# Side chains at the interface between a minibinder and a bacterial globin

The target is a bacterial protein containing a globin domain. Its binding site is mostly helical, with a strip of nonpolar side chains bordered by arginines and lysines.

Target sequence: MNFMSKLYGFLTLGRTALLPMPSAESKVDGSISARQAWLVQSSWKHVRPIADQAATLFYDKLFELDPSIKPLFAHTEMKEQQKKLMQTMTVVVNGLNRLDKMVPAVQALGKRHIDYGVQADHYSTVGAALLWTLQQGLGEAFTPEVEEAWSVTYTVLAGTMQGAAAEVTV

Starting binder, 77 residues: MFYFFFEFIFIEAIPLIKRLKREGKLTRKTARKISRKKLRFEKSLLGDENEDEFQEFKRDFPLEKLVDEIFKWAEEN

Computed backbone of the complex, before any changes:
Amino acid sequence: MNFMSKLYGFLTLGRTALLPMPSAESKVDGSISARQAWLVQSSWKHVRPIADQAATLFYDKLFELDPSIKPLFAHTEMKEQQKKLMQTMTVVVNGLNRLDKMVPAVQALGKRHIDYGVQADHYSTVGAALLWTLQQGLGEAFTPEVEEAWSVTYTVLAGTMQGAAAEVTV
Amino acid sequence: MFYFFFEFIFIEAIPLIKRLKREGKLTRKTARKISRKKLRFEKSLLGDENEDEFQEFKRDFPLEKLVDEIFKWAEEN
């Protein structure tokens, strides 16, 4: 792969690069491609200016999809929780370039979620609320390719958490 | 996801926090040490290319607020 392919990708799109061209086999891990990580990071930059609105949308949708999740936040100040969510998302999304440094923390978090009673269907509900929120916040910029990049990224992170949890309980 | 902030930030320090609490050694001084280590980890994860994002994190969660989160978590657990 040569420099012309990389230049073309960066020059053709001002909002997101649809053709970031690291090597064809390059991936952040075994399932997230470098292009997908770049799409997630680039689109997140557009969500950050509306972080308060996005966080409100996310939790409202999450509780709509599964009202049984809401009691898990009974002792939580929701405005503070929303701020924590958005800052954590920013660190996780922009940390995708160093996913190997993140994996131990993600695995440990998965193990701790067993102690909180988090189940597999809770991960699916969170993923659905997240994608819906991104669609609302990004509008037309939430193309099928951007949506797939977020879906793959979430699936990898959630799968890492669930895989670590399974190792402990077996 | 549910308690993502504290758990993501401090997950690897939870065993240490629990031990310090049991031994009566969880103080603001020891909590600051834990919090500084986590700030350094967050900076290293983001890298120099995301310095603005790291500064936003520090603005929202300065050192003493991270210490307060440790004590809040320890009181609840």

All structures and outcomes here are computed by a predictive model rather than measured, and real binding may differ. Each variant is made from the best design so far, called the reference, and compared with it. Mutations are always in the binder.

## Helix 1 and helix 4

The first variant carries E7D. In helix 1, binder Glu7 forms a salt bridge with target Arg112, and both rests against and hydrogen-bonds to target Tyr116. The variant is predicted to associate more readily than the starting design and becomes the reference. Asp7 keeps both polar interactions and now packs against Arg112, while binder Phe8 gains contact with target Val91. Offering the same charge on a shorter side chain probably lets the helix sit closer.

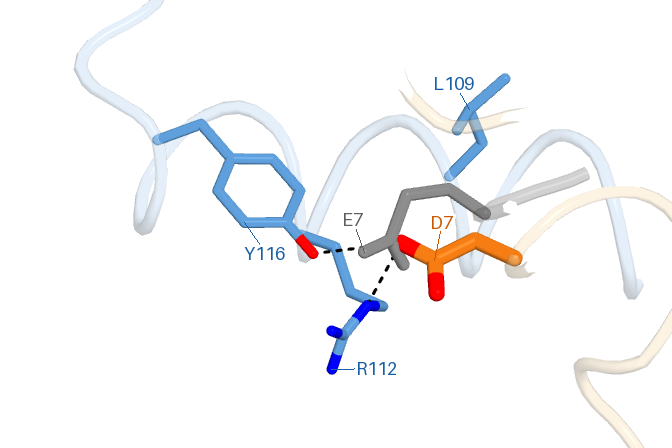
E7D beside target Leu109, Arg112 and Tyr116, with the old side chain in gray, the new one in orange and target residues in blue. The close-ups each come from a single predicted structure, whose polar contacts are dashed; some don't hold up in repeat predictions, and the text doesn't count them.

Next, F4I is paired with E69G. Binder Phe4 lies against target Leu109 and His113, while Glu69, in binder helix 4, pairs with target Lys84 near the like-charged Glu80. Predicted binding is greatly reduced, and the model cannot place the binder reliably. Isoleucine may lack the ring's reach, and glycine removes a salt bridge and may loosen its helix; either could be responsible.

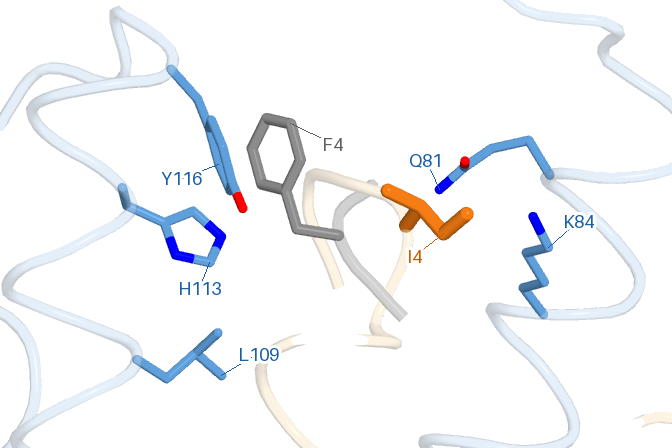
F4I with target Lys84, Leu109, His113 and Tyr116.

## Helix 2 and the following loop

L45Q alters a helix 2 leucine that nestles among target Gly95, Arg98 and Met102, with a backbone hydrogen bond to Arg98. The computed verdict is much weaker binding, with no dependable bound arrangement. Glutamine is similar in size, so the likely cost is putting a polar amide where a hydrocarbon had packed.

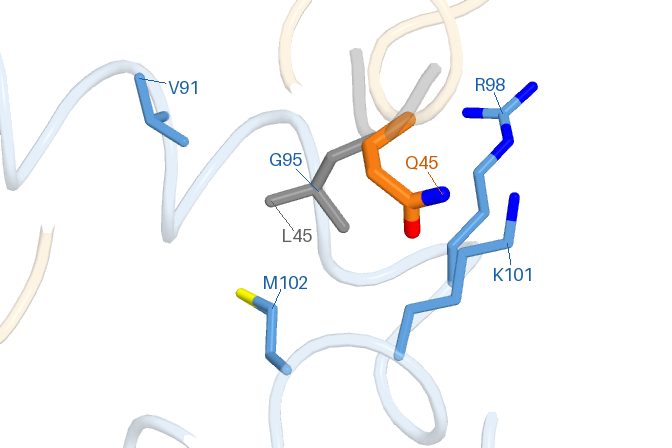
L45Q, overlaid on the reference pose, near target Gly95, Arg98 and Met102.

In the following loop, E49W replaces a glutamate that forms a salt bridge with target Arg98. This variant is expected to associate far less readily than the reference, and its position on the target is uncertain. Losing the charge pair is a plausible cause, although the bulky indole could also interfere.

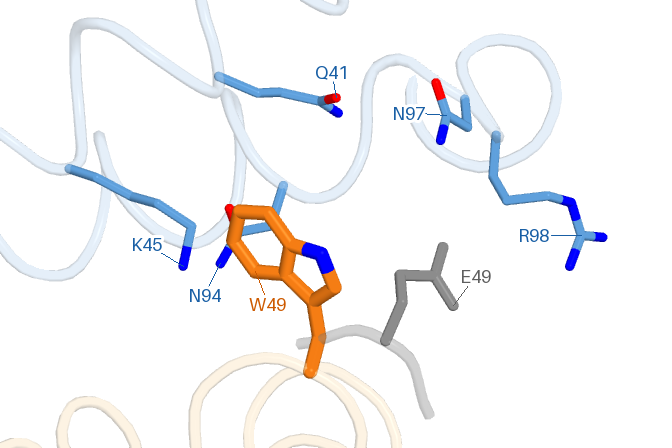
E49W near target Asn94, Asn97 and Arg98.

## Helices 3 and 4

E56F and K72L exchange two charges for nonpolar groups. Binder Glu56, in helix 3, pairs with target Arg48, and binder Lys72, in helix 4, sits near the like-charged target Lys84. Modelled binding after these mutations is reduced. Phe56 leans on target Arg48 and Gln87, while Leu72 makes no consistent contact. The new packing may not repay the lost salt bridge, but K72L could also carry the cost.

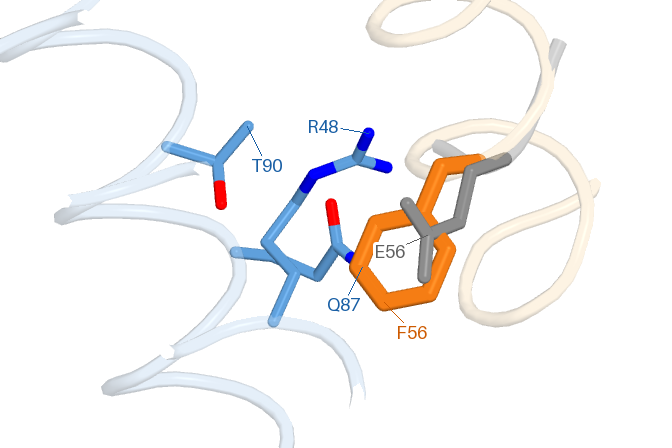
E56F beside target Arg48, Gln87 and Thr90.

## Along the target helix from Lys84 to Gly95

F8N comes with L46N. In binder helix 1, Phe8 covers target Thr88, Val91 and Val92; in helix 2, Leu46 touches target Asn94 and makes a backbone hydrogen bond to Arg98. The prediction is much poorer binding, and no well-defined complex emerges. Two small amides probably cannot replace the nonpolar surface removed.

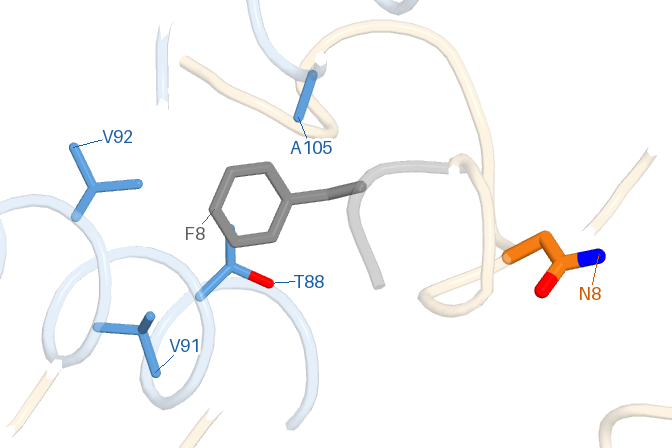
F8N, overlaid on the reference pose, with target Thr88, Val91, Val92 and Ala105.

F5Q and F8T both fall in helix 1, where binder Phe5 rests on target Lys84, one turn from Phe8 and its patch of threonine and valines. The variant is predicted to associate far less readily, with no reliable placement. Removing both rings likely strips this helix face of much of its packing.

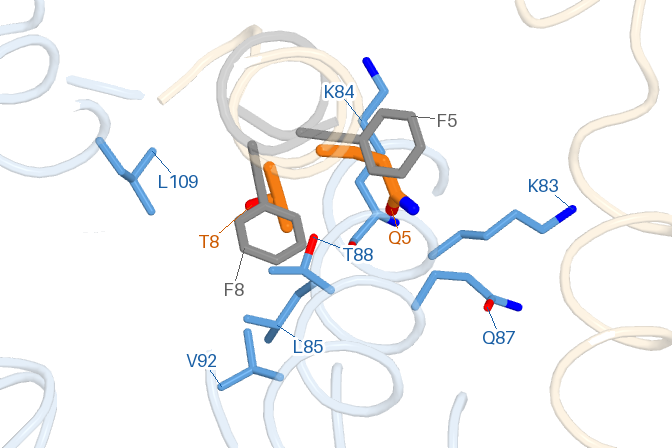
F8T and F5Q near target Lys84, Gln87, Thr88 and Val92.

Another variant combines F5N, at the ring on target Lys84, with E53D. Binder Glu53, in helix 3, forms salt bridges with target Lys45 and Arg48 and touches Thr90. Expected binding drops sharply, and the bound geometry is unresolved. The missing ring or the shorter reach of aspartate could explain this, and their effects cannot be separated.

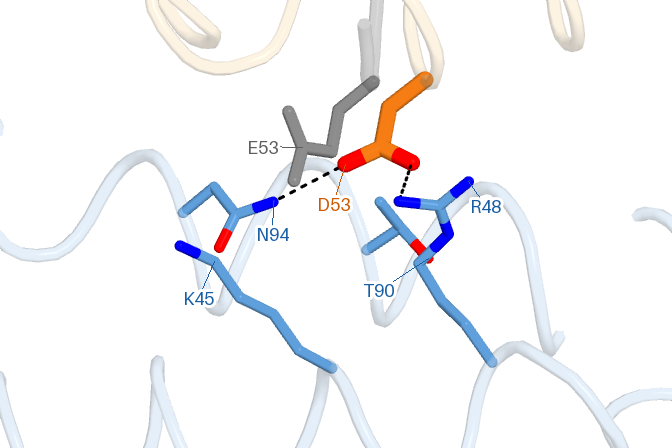
E53D among target Lys45, Arg48, Thr90 and Asn94.

F5Q returns with L45I, changing the ring on target Lys84 and the leucine against target Gly95, Arg98 and Met102. The computed verdict is weaker binding. Gln5 only grazes target Gln81 and Lys84. Ile45 keeps the backbone hydrogen bond but shifts onto target Val91 and Lys101, while binder Phe8, Phe41 and Ser44 lose their respective contacts with target Val91, Lys101 and Arg98. Branching close to the backbone may reseat helix 2. Since a defined complex survives F5Q here, F8T probably contributes to the larger loss in the earlier pair.

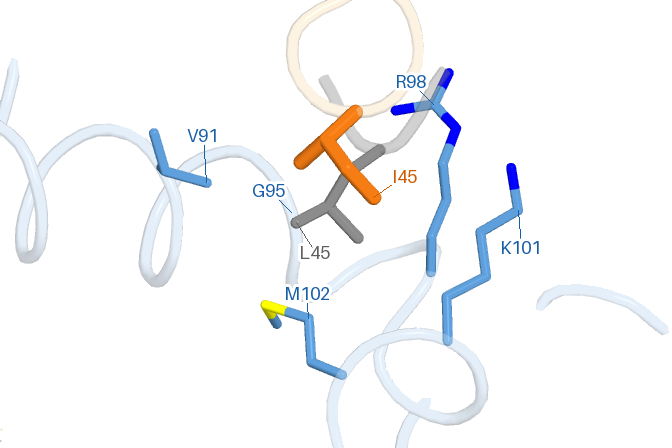
L45I with target Val91, Gly95, Arg98, Lys101 and Met102.

F8Y adds a hydroxyl to the ring over target Thr88, Val91 and Val92, and the accompanying E49V replaces the acidic partner of target Arg98. This variant is modelled as associating far less readily, without a trustworthy pose. Burying a hydroxyl may be costly, but the E49W result suggests that losing Glu49 could be enough.

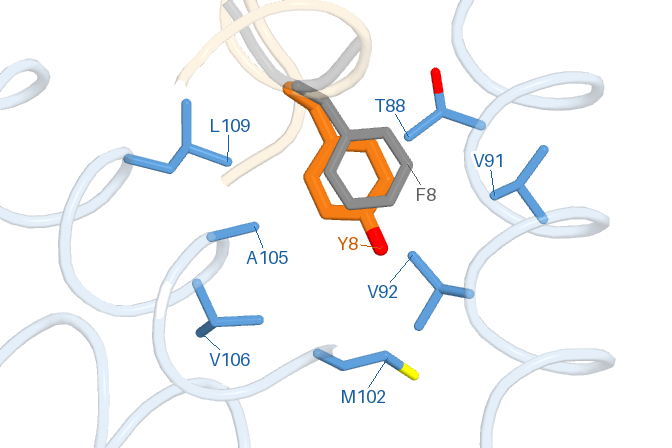
F8Y among target Thr88, Val91, Val92, Met102 and Ala105.

## Contacts near target Ala108 and Thr90

I11G is combined with E53L. Binder Ile11, in helix 1, contacts target Ala105, Ala108 and Arg112, while binder Glu53 pairs with target Lys45 and Arg48. Predicted binding improves, and both mutations join E7D in the reference. Gly11 just brushes Ala108, and Leu53 lies against target Thr90 and Asn94. Binder Glu12 and Phe41 gain contacts with target Pro104 and Ala105, respectively, although Phe8 loses target Val91. Less bulk at position 11 may let its neighbours approach, but neither mutation can be credited alone.

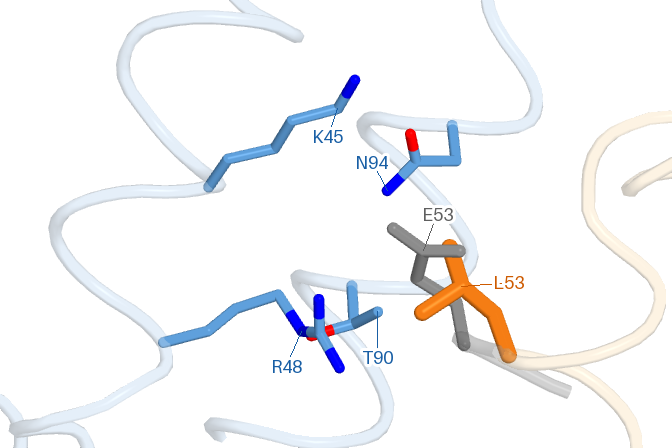
E53L beside target Lys45, Arg48, Thr90 and Asn94.

G11V and F41D change the glycine beside target Ala108 and a helix 2 ring resting on target Lys101 and Ala105. The model's verdict is much weaker binding, with no settled pose. Valine may crowd the interface, but earlier references accommodate the larger isoleucine, so exchanging Phe41 for a charge is perhaps the likelier cause.

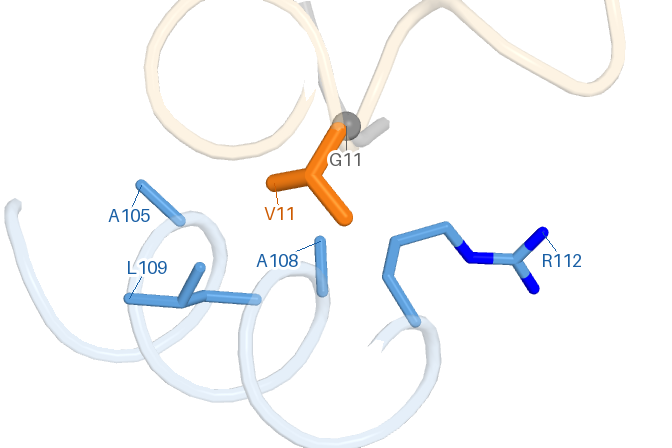
G11V, overlaid on the reference pose, near target Ala105, Ala108, Leu109 and Arg112.

E42V accompanies L53N. Binder Glu42, in helix 2, scarcely reaches target Val91, and binder Leu53 touches target Thr90 and Asn94. The variant is predicted to associate far more readily and becomes the reference. Val42 packs against Val91, and Asn53 hydrogen-bonds to target Arg48 while keeping Thr90; binder Phe41 loses target Lys101. Each new side chain appears to suit its surroundings, hydrocarbon against valine and amide beside arginine, though their shares of the gain are unknown.

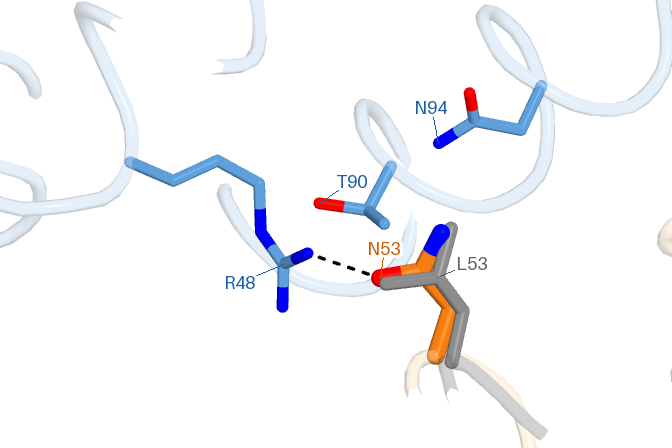
L53N with target Arg48, Thr90 and Asn94.

## The edge near target Arg48

E12F and E56W put aromatics in place of the binder glutamates that touch target Pro104 and pair with target Arg48, respectively. Computed binding is about unchanged, so the reference stays. Phe12 still meets Pro104. Trp56 spreads over target Arg48, Ala51, Gln87 and Thr90, with a backbone hydrogen bond to Gln87. Helix 1 gains contacts, but binder Val42 and Leu46 lose their packing on target Val91 and Asn94, so gains and losses may cancel.

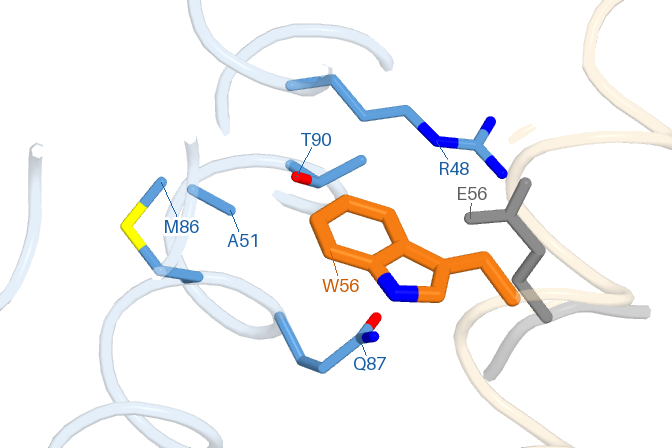
E56W among target Arg48, Ala51, Gln87 and Thr90.

E56K reverses the charge paired with target Arg48, while W73A trims a helix 4 tryptophan that only skims target Arg112. The predicted verdict is much weaker binding. Lys56 puts a positive charge beside Arg48 and Ala73 makes no lasting contact, although binder Tyr3 gains hydrogen bonds to target Thr76 and the Leu72 backbone. Repulsion is a likely contributor, and losing tryptophan may also disturb the binder's own fold.

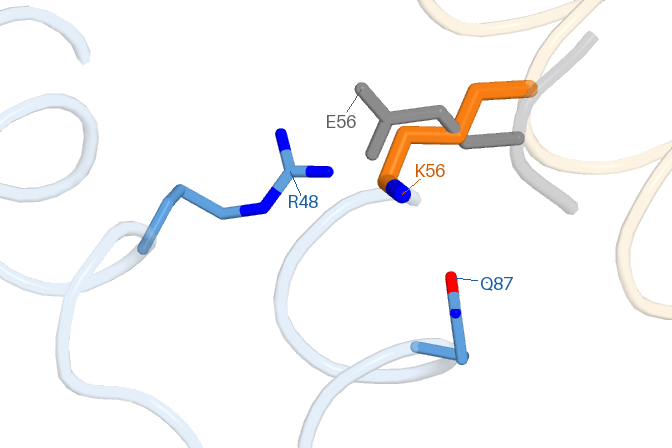
E56K beside target Arg48 and Gln87.

## The whole interface

The best design is the E42V and L53N variant, which differs from the start by E7D, I11G, E42V and E53N. It is predicted to bind far better than the start, and its interface is modelled with confidence.

Final sequence: MFYFFFDFIFGEAIPLIKRLKREGKLTRKTARKISRKKLRFVKSLLGDENEDNFQEFKRDFPLEKLVDEIFKWAEEN

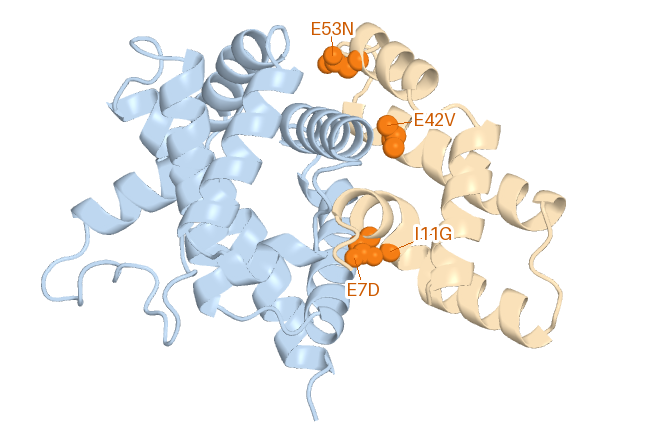
The final complex, with the target in pale blue, the binder in pale orange and side chains that differ from the start as orange spheres.

The predictions favor a nonpolar centre: binder Phe4, Phe5, Phe8, Phe41, Val42, Leu45 and Leu46 against the target helices bearing Thr88, Val91, Met102 and Leu109. The evidence is most direct for Leu45, since the others change only in paired mutations. Around this centre, they favor a short acid at binder position 7 for target Arg112 and Tyr116, and glutamate at 49 for target Arg98. Glycine at 11 and asparagine at 53 are also favored, each as part of a pair.

Binder position 56 accepts glutamate or, alongside E12F, tryptophan, whose broader contact brings no predicted gain. The changes to avoid are polar or charged groups in the nonpolar centre, replacement of the acid facing target Arg98, and probably a positive charge beside target Arg48.